Designing a nanobody against a bacterial nucleotide pyrophosphohydrolase

Target sequence: MKITKEAFNDLIQIERNAQDEKWGEQRHSDEKWLAIILEELGETAEAVLEKNDEALLAEAVQVAAVLQNWVTSRDFFFKTETDNREPHQ

Starting nanobody, numbered sequentially along the chain: QVQLVESGGGLVQAGGSLRLSCGASGTIFEFYSWGWYRQASGKQRELVASIWKEEYPIYADSVKGRFTISRDNAKNTVYLQMNSLKPEDTAVYYCKANGRARGRRPAYWGQGTQVTVSS

Predicted structure:
């Protein structure tokens, strides 16, 4: 059985909505977000080793949901050519 | 401890319908998926349908459009409505619920209920 792109995206959105309802807006440092993702990847790896595809899908959804939350919870500052100075030479 | 009890199996003619029920009892937590597998004689157990995060159904291609999974949270029960049954649907149907608690992933299985579709 294949999980479609659409089904996976829907599961991610359901998880994101549930997280927001449970915890509200989460604010973490980049280092903390990364640590959370690494923990979820560890759970994903365990599911692979156990050959537990239901757990694998659940953990993959968790990883994607945390990545989405991280990216959408912070500001990005994209440099321009005029801002691209060498700080020291 | 969670116990899952299936009911509603039986013998039915091709083109008929059956409704399977799976009730959960014991220490109840939120299952991240809850649904049905089946095993025909001499074959591997396969997913039929499951509800994810209490709202998102996933179906095997072989049952799409014929089977409908639903959940009644008040009764802690999941249902499988099986319409337009075919002899190929003959199998033992197993209820399965998957939980997650304290870094664990317990899986709970029912005892199975026989569905036989005669031609």
């Amino acid at each position: 059985m294949k999980i479609t792109k659409e089904a996976f995206n829907d599961l991610i959105q359901i998880e994101r909505n549930a997280q927001d309802e449970k915890w509200g807006e989460q604010r973490h440092s980049d280092e903390k977000w990364l640590a959370i993702i690494l923990e979820e990847l560890g759970e994903t790896a365990e599911a692979v080793l156990e050959k537990n595809d239901e757990a694998l899908l659940a953990e993959a959804v968790q990883v994607a949901a945390v990545l989405q939350n991280w990216v959408t919870s912070r500001d990005f500052f994209f440099k321009t050519e005029t801002d691209n100075r060498e700080p020291h030479q | 401890q969670v116990q899952l009890v299936e009911s509603g199996g039986g013998l039915v003619q091709a083109g008929g319908s059956l409704r399977l029920s799976c009730g959960a009892s014991g220490t109840i937590f939120e299952f991240y998926s809850w649904g049905w597998y089946r095993q025909a004689s001499g074959k591997q157990r396969e997913l039929v349908a499951s509800i994810w995060k209490e709202e998102y159904p996933i179906y095997a291609d072989s049952v799409k459009g014929r089977f409908t999974i639903s959940r009644d949270n008040a009764k802690n029960t999941v249902y499988l409505q099986m319409n337009s049954l075919k002899p190929e649907d003959t199998a033992v149907y197993y209820c399965k619920a998957n939980g997650r608690a304290r870094g664990r992933r317990p899986a709970y299985w029912g005892q199975g209920t026989q569905v036989t579709v005669s031609s």

All structures and binding effects described here are calculated, not measured.

1. What does R100K+R105H do to the starting design? Both binder arginines lie in CDR3. R100 forms salt bridges with target E40 and E59, and R105 with target E43, E46, E50 and E59. Result: The pair is computed to be favorable and becomes the running best. K100 keeps its salt bridges and packs against target E43. H105 trades salt bridges for packing and hydrogen bonds around target A47, E50, N52, A55 and E59. This acidic patch may not need arginine at both positions, though neither substitution is tested alone.

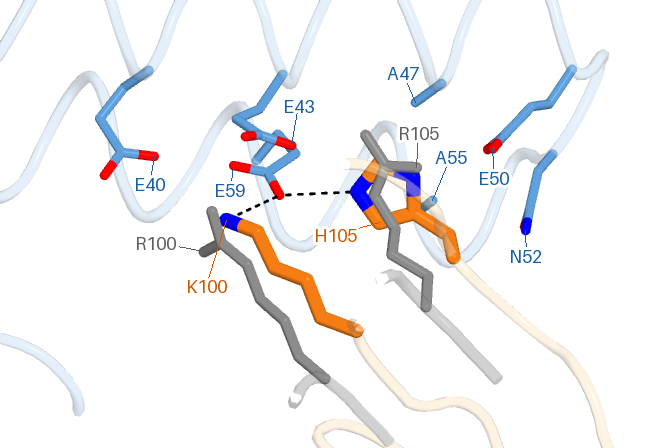
R100K+R105H near target E40, E43, E50 and E59, with old side chains gray, new ones orange and target residues blue. Dashes in these pictures mark polar contacts in a single prediction; only those that persist from model to model count as bonds in the text.

2. How does Y56L+Y59W+G103Y fare? In binder CDR2, Y56 lies against target A7, D10, L11 and I14 and hydrogen-bonds to D10, while Y59 grazes target M1. G103 in CDR3 brushes target E43, E46 and E50. Result: The calculation strongly disfavors the design and finds no reliable pose. Leucine lacks both ring and hydroxyl, a plausible cause, but the added bulk at the other positions could also matter.

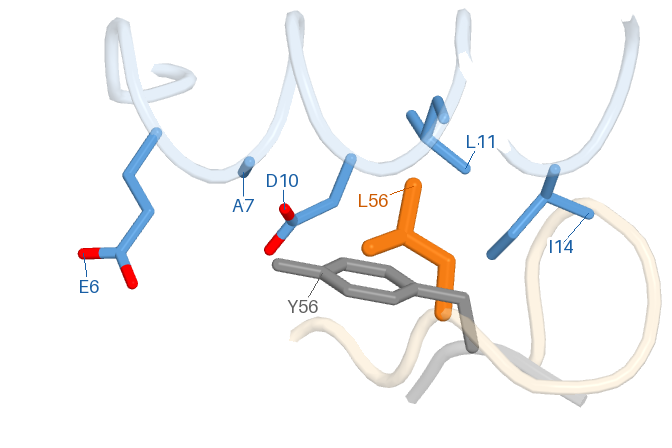
Y56L, laid onto the earlier design's pose, beside target A7, D10, L11 and I14.

3. What follows from K53N+E55Q+Y56F in CDR2? Binder K53, E55 and Y56 all touch target I14. K53 also forms a salt bridge with target E15, and Y56 has its hydrogen bond to target D10. Result: This design is less likely to bind, by the model. N53 hydrogen-bonds to E15 instead, Q55 still touches I14, and F56 keeps the ring's packing but loses the bond to D10. The missing hydroxyl or the change at 53 may be responsible.

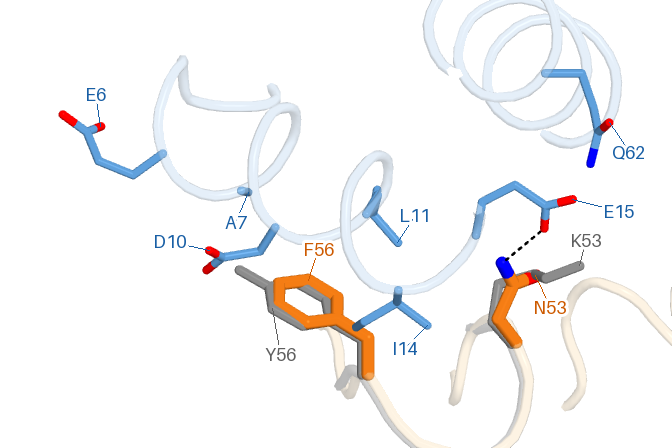
Y56F+K53N beside target D10, L11, I14 and E15.

4. What is the effect of K96T+N98Q in CDR3? Binder K96 forms a salt bridge with target E54, and binder N98 packs against the same glutamate. Result: The pair is computed to be unfavorable. T96 has no lasting contact, while Q98 hydrogen-bonds to target N52 and packs on E54 and A55. Those gains probably fail to make up for the lost charge pairing.

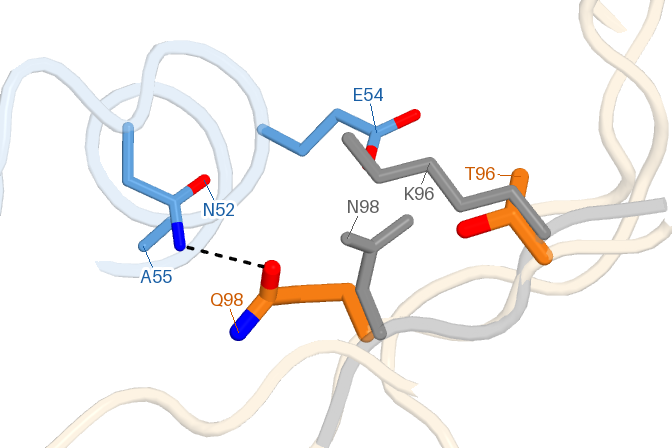
N98Q+K96T near target N52, E54 and A55.

5. How does Y56K+R104L compare with the running best? Binder Y56 covers the target patch from A7 to I14, and R104 in CDR3 forms a salt bridge with target E46. Result: By the model, binding is far less likely, and no dependable pose emerges. Losing the aromatic ring, the salt bridge or both could account for this.

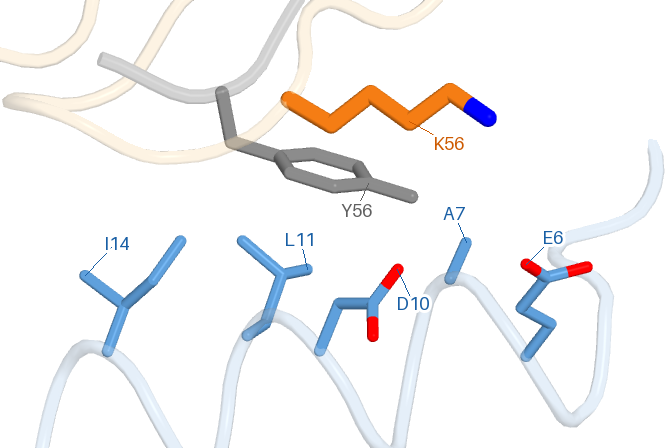
Y56K, laid onto the earlier design's pose, near target A7, D10, L11 and I14.

6. What happens with Y32I+I58V? Binder Y32 in CDR1 rests on target E54, A55 and A58 and hydrogen-bonds to the A55 backbone. Binder I58 in CDR2 packs against target M1. Result: The design is strongly disfavored by the calculation, which cannot place it with confidence. A branched isoleucine may cover the target's alanines less well than a flat ring, and the shorter valine may also contribute.

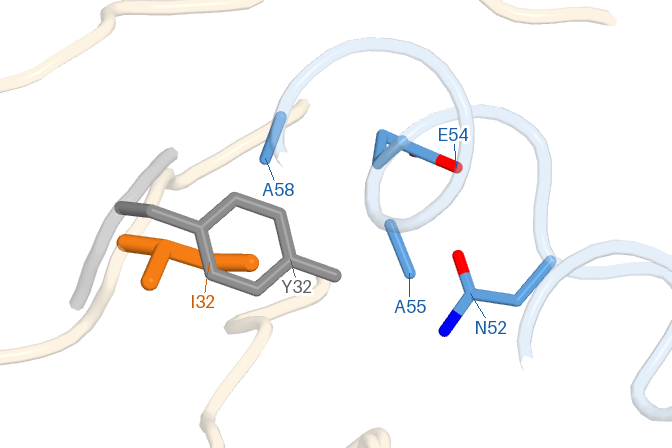
Y32I near target E54, A55 and A58.

7. What does E55W+Y56R do? These neighbors in binder CDR2 both touch target I14, with Y56 also reaching target A7, D10 and L11. Result: The pair is computed to be highly unfavorable, with no trustworthy pose. Arginine could in principle pair with D10, but may be a poor match for the nonpolar surface around it. The bulky tryptophan is another possible cause.

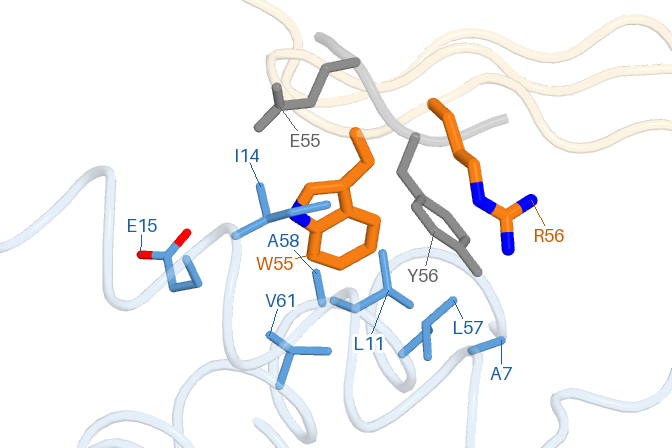
E55W+Y56R near target A7, L11, I14 and E15.

8. How does K53L+E55Q fare? Binder K53 has its salt bridge to target E15, and both K53 and E55 pack against target I14. Result: The calculation favors this design, which becomes the running best. L53 gives up the salt bridge and packs on target L11 and I14, while Q55 stays on I14. Nonpolar packing may be worth more here than the charge pair, and removing a negative charge near an acidic target may help. Q55 was also in design 3, so it does not guarantee a gain.

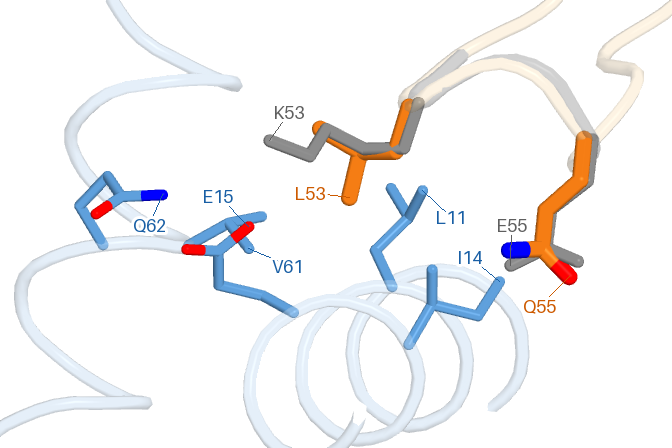
K53L+E55Q beside target L11, I14 and E15.

9. What comes of S33A+L53E? Binder S33 in CDR1 only grazes target E54, and binder L53 sits on target L11 and I14. Result: This design is much less likely to bind, by the model. A33 makes no stable contact. E53 keeps I14, loses L11 and brings its negative charge close to target E15. Repulsion and poorer packing are the likeliest explanation.

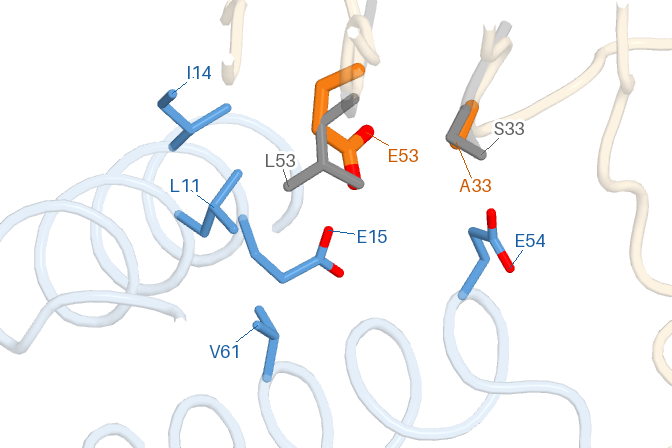
L53E+S33A near target L11, I14, E15 and E54.

10. What is the effect of Y32F+L53F? Binder Y32 packs on target E54, A55 and A58, with a hydrogen bond to the A55 backbone, and binder L53 touches target L11 and I14. Result: The pair is computed to be about neutral, and the running best stands. F32 keeps the packing without the hydrogen bond. F53 stays on L11 but swaps I14 for target A58 and V61. Both positions seem to tolerate phenylalanine, although opposing effects could be canceling.

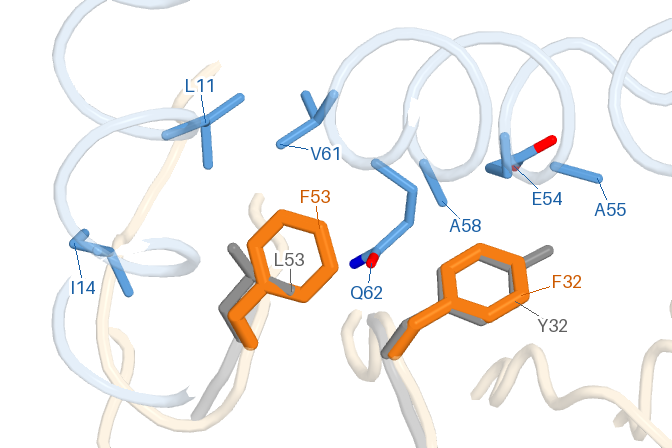
L53F+Y32F near target L11, I14, A55, A58 and V61.

11. How does F29S+I58L+P106Y fare? Binder I58 packs against target M1, while F29 in CDR1 and P106 in CDR3 have no lasting contact with the target. Result: The design is favored by the calculation and becomes the running best. L58 still touches M1, and S29 and Y106 remain without steady contacts. Binder Y32 loses its hold on target A55, and binder H105 its packing on target A47. The contacts do not explain the gain.

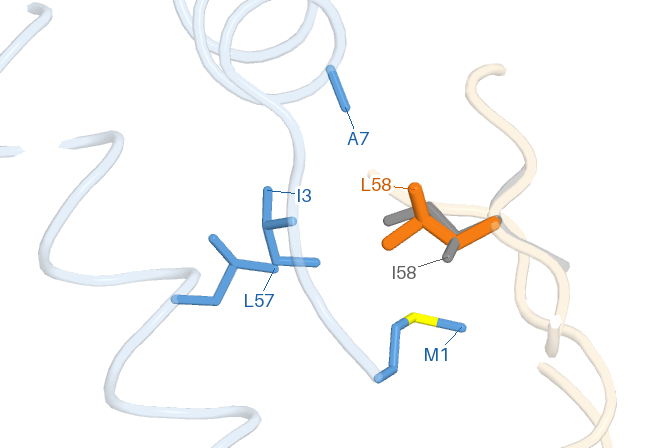
I58L beside target M1, I3, A7 and L57.

12. What does L53S+Y59F+K100S do? In the running best, binder L53 packs on target L11, I14 and E15, and Y59 brushes target M1. Binder K100 forms salt bridges with target E40, E43 and E59. Result: By the model, binding becomes less likely. S53 only skims L11 and I14, F59 still grazes M1, and S100 has no steady partner. Both serines are probably too short, and the charge at 100 is gone.

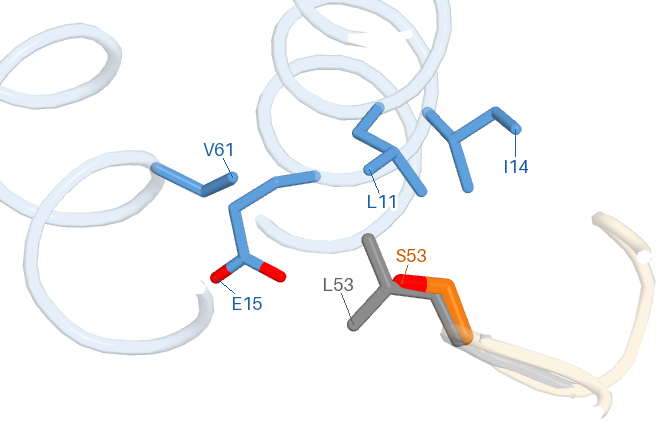
L53S near target L11, I14 and E15.

13. What follows from Y32F+K100R? Binder Y32 now rests on target E54 and A58, and binder K100 pairs with target E40, E43 and E59. Result: The calculation disfavors the pair. F32 adds packing on target A55, and R100 keeps the salt bridges while packing on target E59 and Q62. Binder L53 loses touch with target E15, but the contacts offer no clear explanation. Since Y32F was tolerated in design 10, suspicion falls tentatively on the arginine.

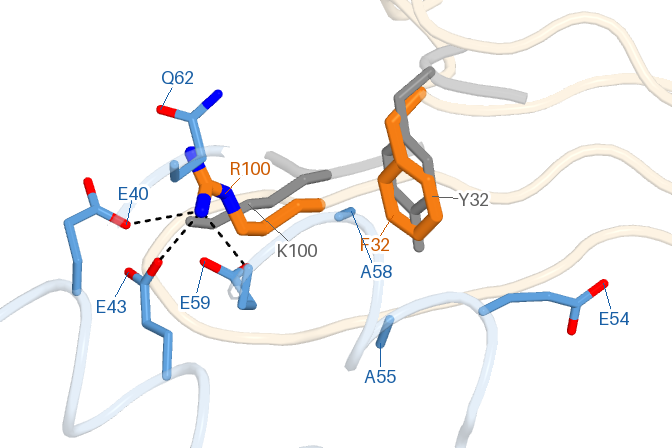
K100R+Y32F near target E40, E43, E54, A58 and E59.

14. How does L53N+Y56K+K100T compare? Binder L53 and Y56 share target L11 and I14, Y56 hydrogen-bonds to target D10, and K100 engages target E40, E43 and E59. Result: The design is computed to be very unfavorable. N53 retains only I14, and T100 makes no lasting contact. K56 forms a salt bridge with D10 but leaves I14. The new charge pair apparently cannot offset the lost packing and the salt bridges lost at 100.

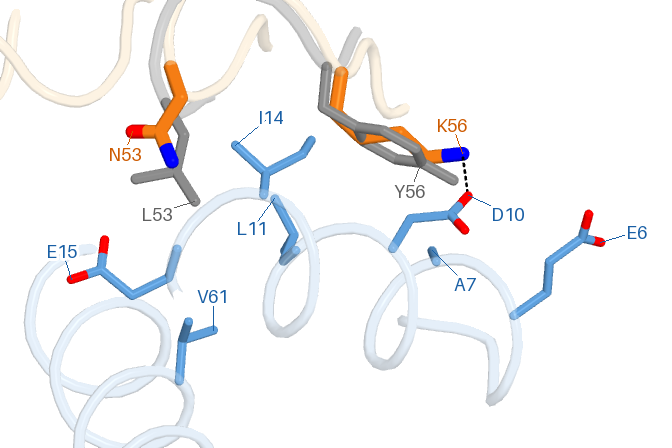
Y56K+L53N beside target A7, D10, L11, I14 and E15.

15. What happens with Y56Q+G103S? Binder Y56 spans target A7, D10, L11 and I14, while G103 just brushes target E43. Result: This design is far less likely to bind, by the model. S103 packs on E43, but Q56 holds only L11 and has no hydrogen bond to D10. Losing the tyrosine is the probable cause, in line with the earlier substitutions there.

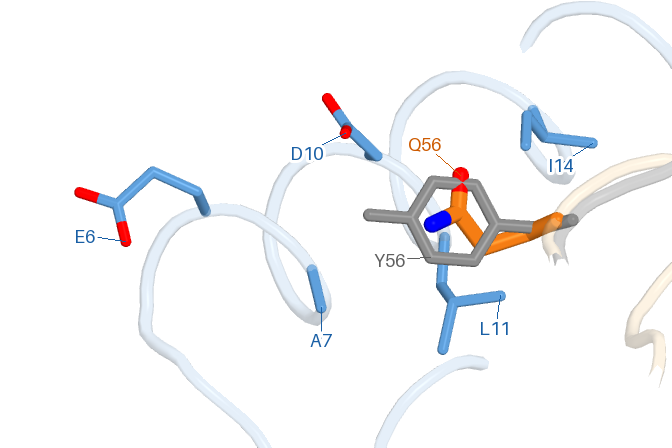
Y56Q near target A7, D10, L11 and I14.

16. What is the effect of S33D+W52F+H105D? Binder S33 grazes target E54, and W52 in CDR2 packs on target E54, L57 and A58. Binder H105 touches target A55 and hydrogen-bonds to target E59. Result: The calculation heavily disfavors the design. D33 sets a negative charge beside E54, F52 trades E54 for target L11, and D105 only skims target N52 and A55. Binder K100 also loses its salt bridge to target E40. Adding acids against an acidic surface is a likely cause, and the role of the smaller ring cannot be separated from it.

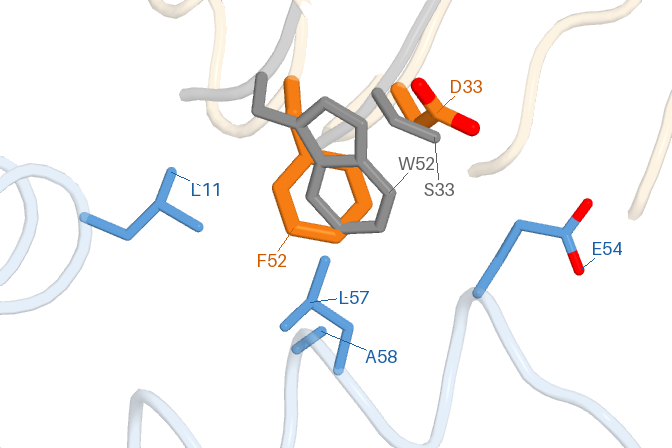
W52F+S33D near target L11, E54, L57 and A58.

The best design overall is design 11, which carries F29S+K53L+E55Q+I58L+R100K+R105H+P106Y. It is far more likely to bind than the start, by the model, and its predicted interface is moderately confident.

Final sequence: QVQLVESGGGLVQAGGSLRLSCGASGTISEFYSWGWYRQASGKQRELVASIWLEQYPLYADSVKGRFTISRDNAKNTVYLQMNSLKPEDTAVYYCKANGKARGRHYAYWGQGTQVTVSS

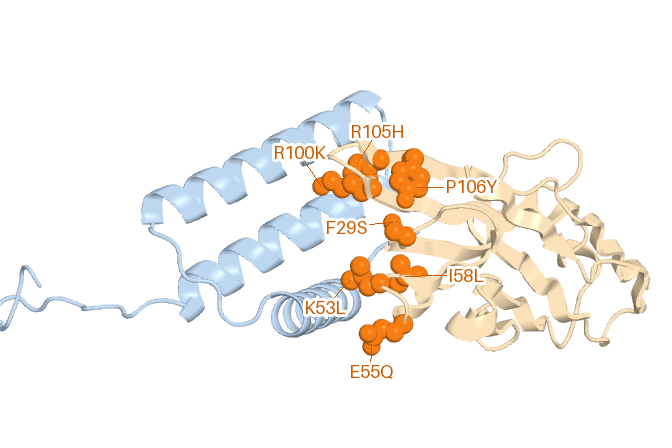
The whole final complex, with the target pale blue, the binder pale orange and side chains that differ from the start as orange spheres.

What does this target want from a binder? Substitutions always came in groups, so each preference is an inference. On the helix bearing target A7, D10, L11 and I14, the predictions favor tyrosine at binder 56, offering a ring for packing and a hydroxyl for D10. Every design that replaces it is disfavored. Beside it they favor a nonpolar residue at 53, leucine or perhaps phenylalanine, with glutamine at 55. The aromatic rings of binder Y32 and W52 cover target E54 and A58, with W52 also reaching L57, while binder L47 and L58 meet target M1.

At the target's glutamates, the predictions favor lysine at binder 96 for E54, which framework Y37 also hydrogen-bonds, and lysine at 100 for E40, E43 and E59. Histidine at 105 supplies a hydrogen bond to E59. They weigh against acidic residues at binder 33, 53 and 105, short polar residues at 53, 96 and 100, and loss of the ring at 32 or 56.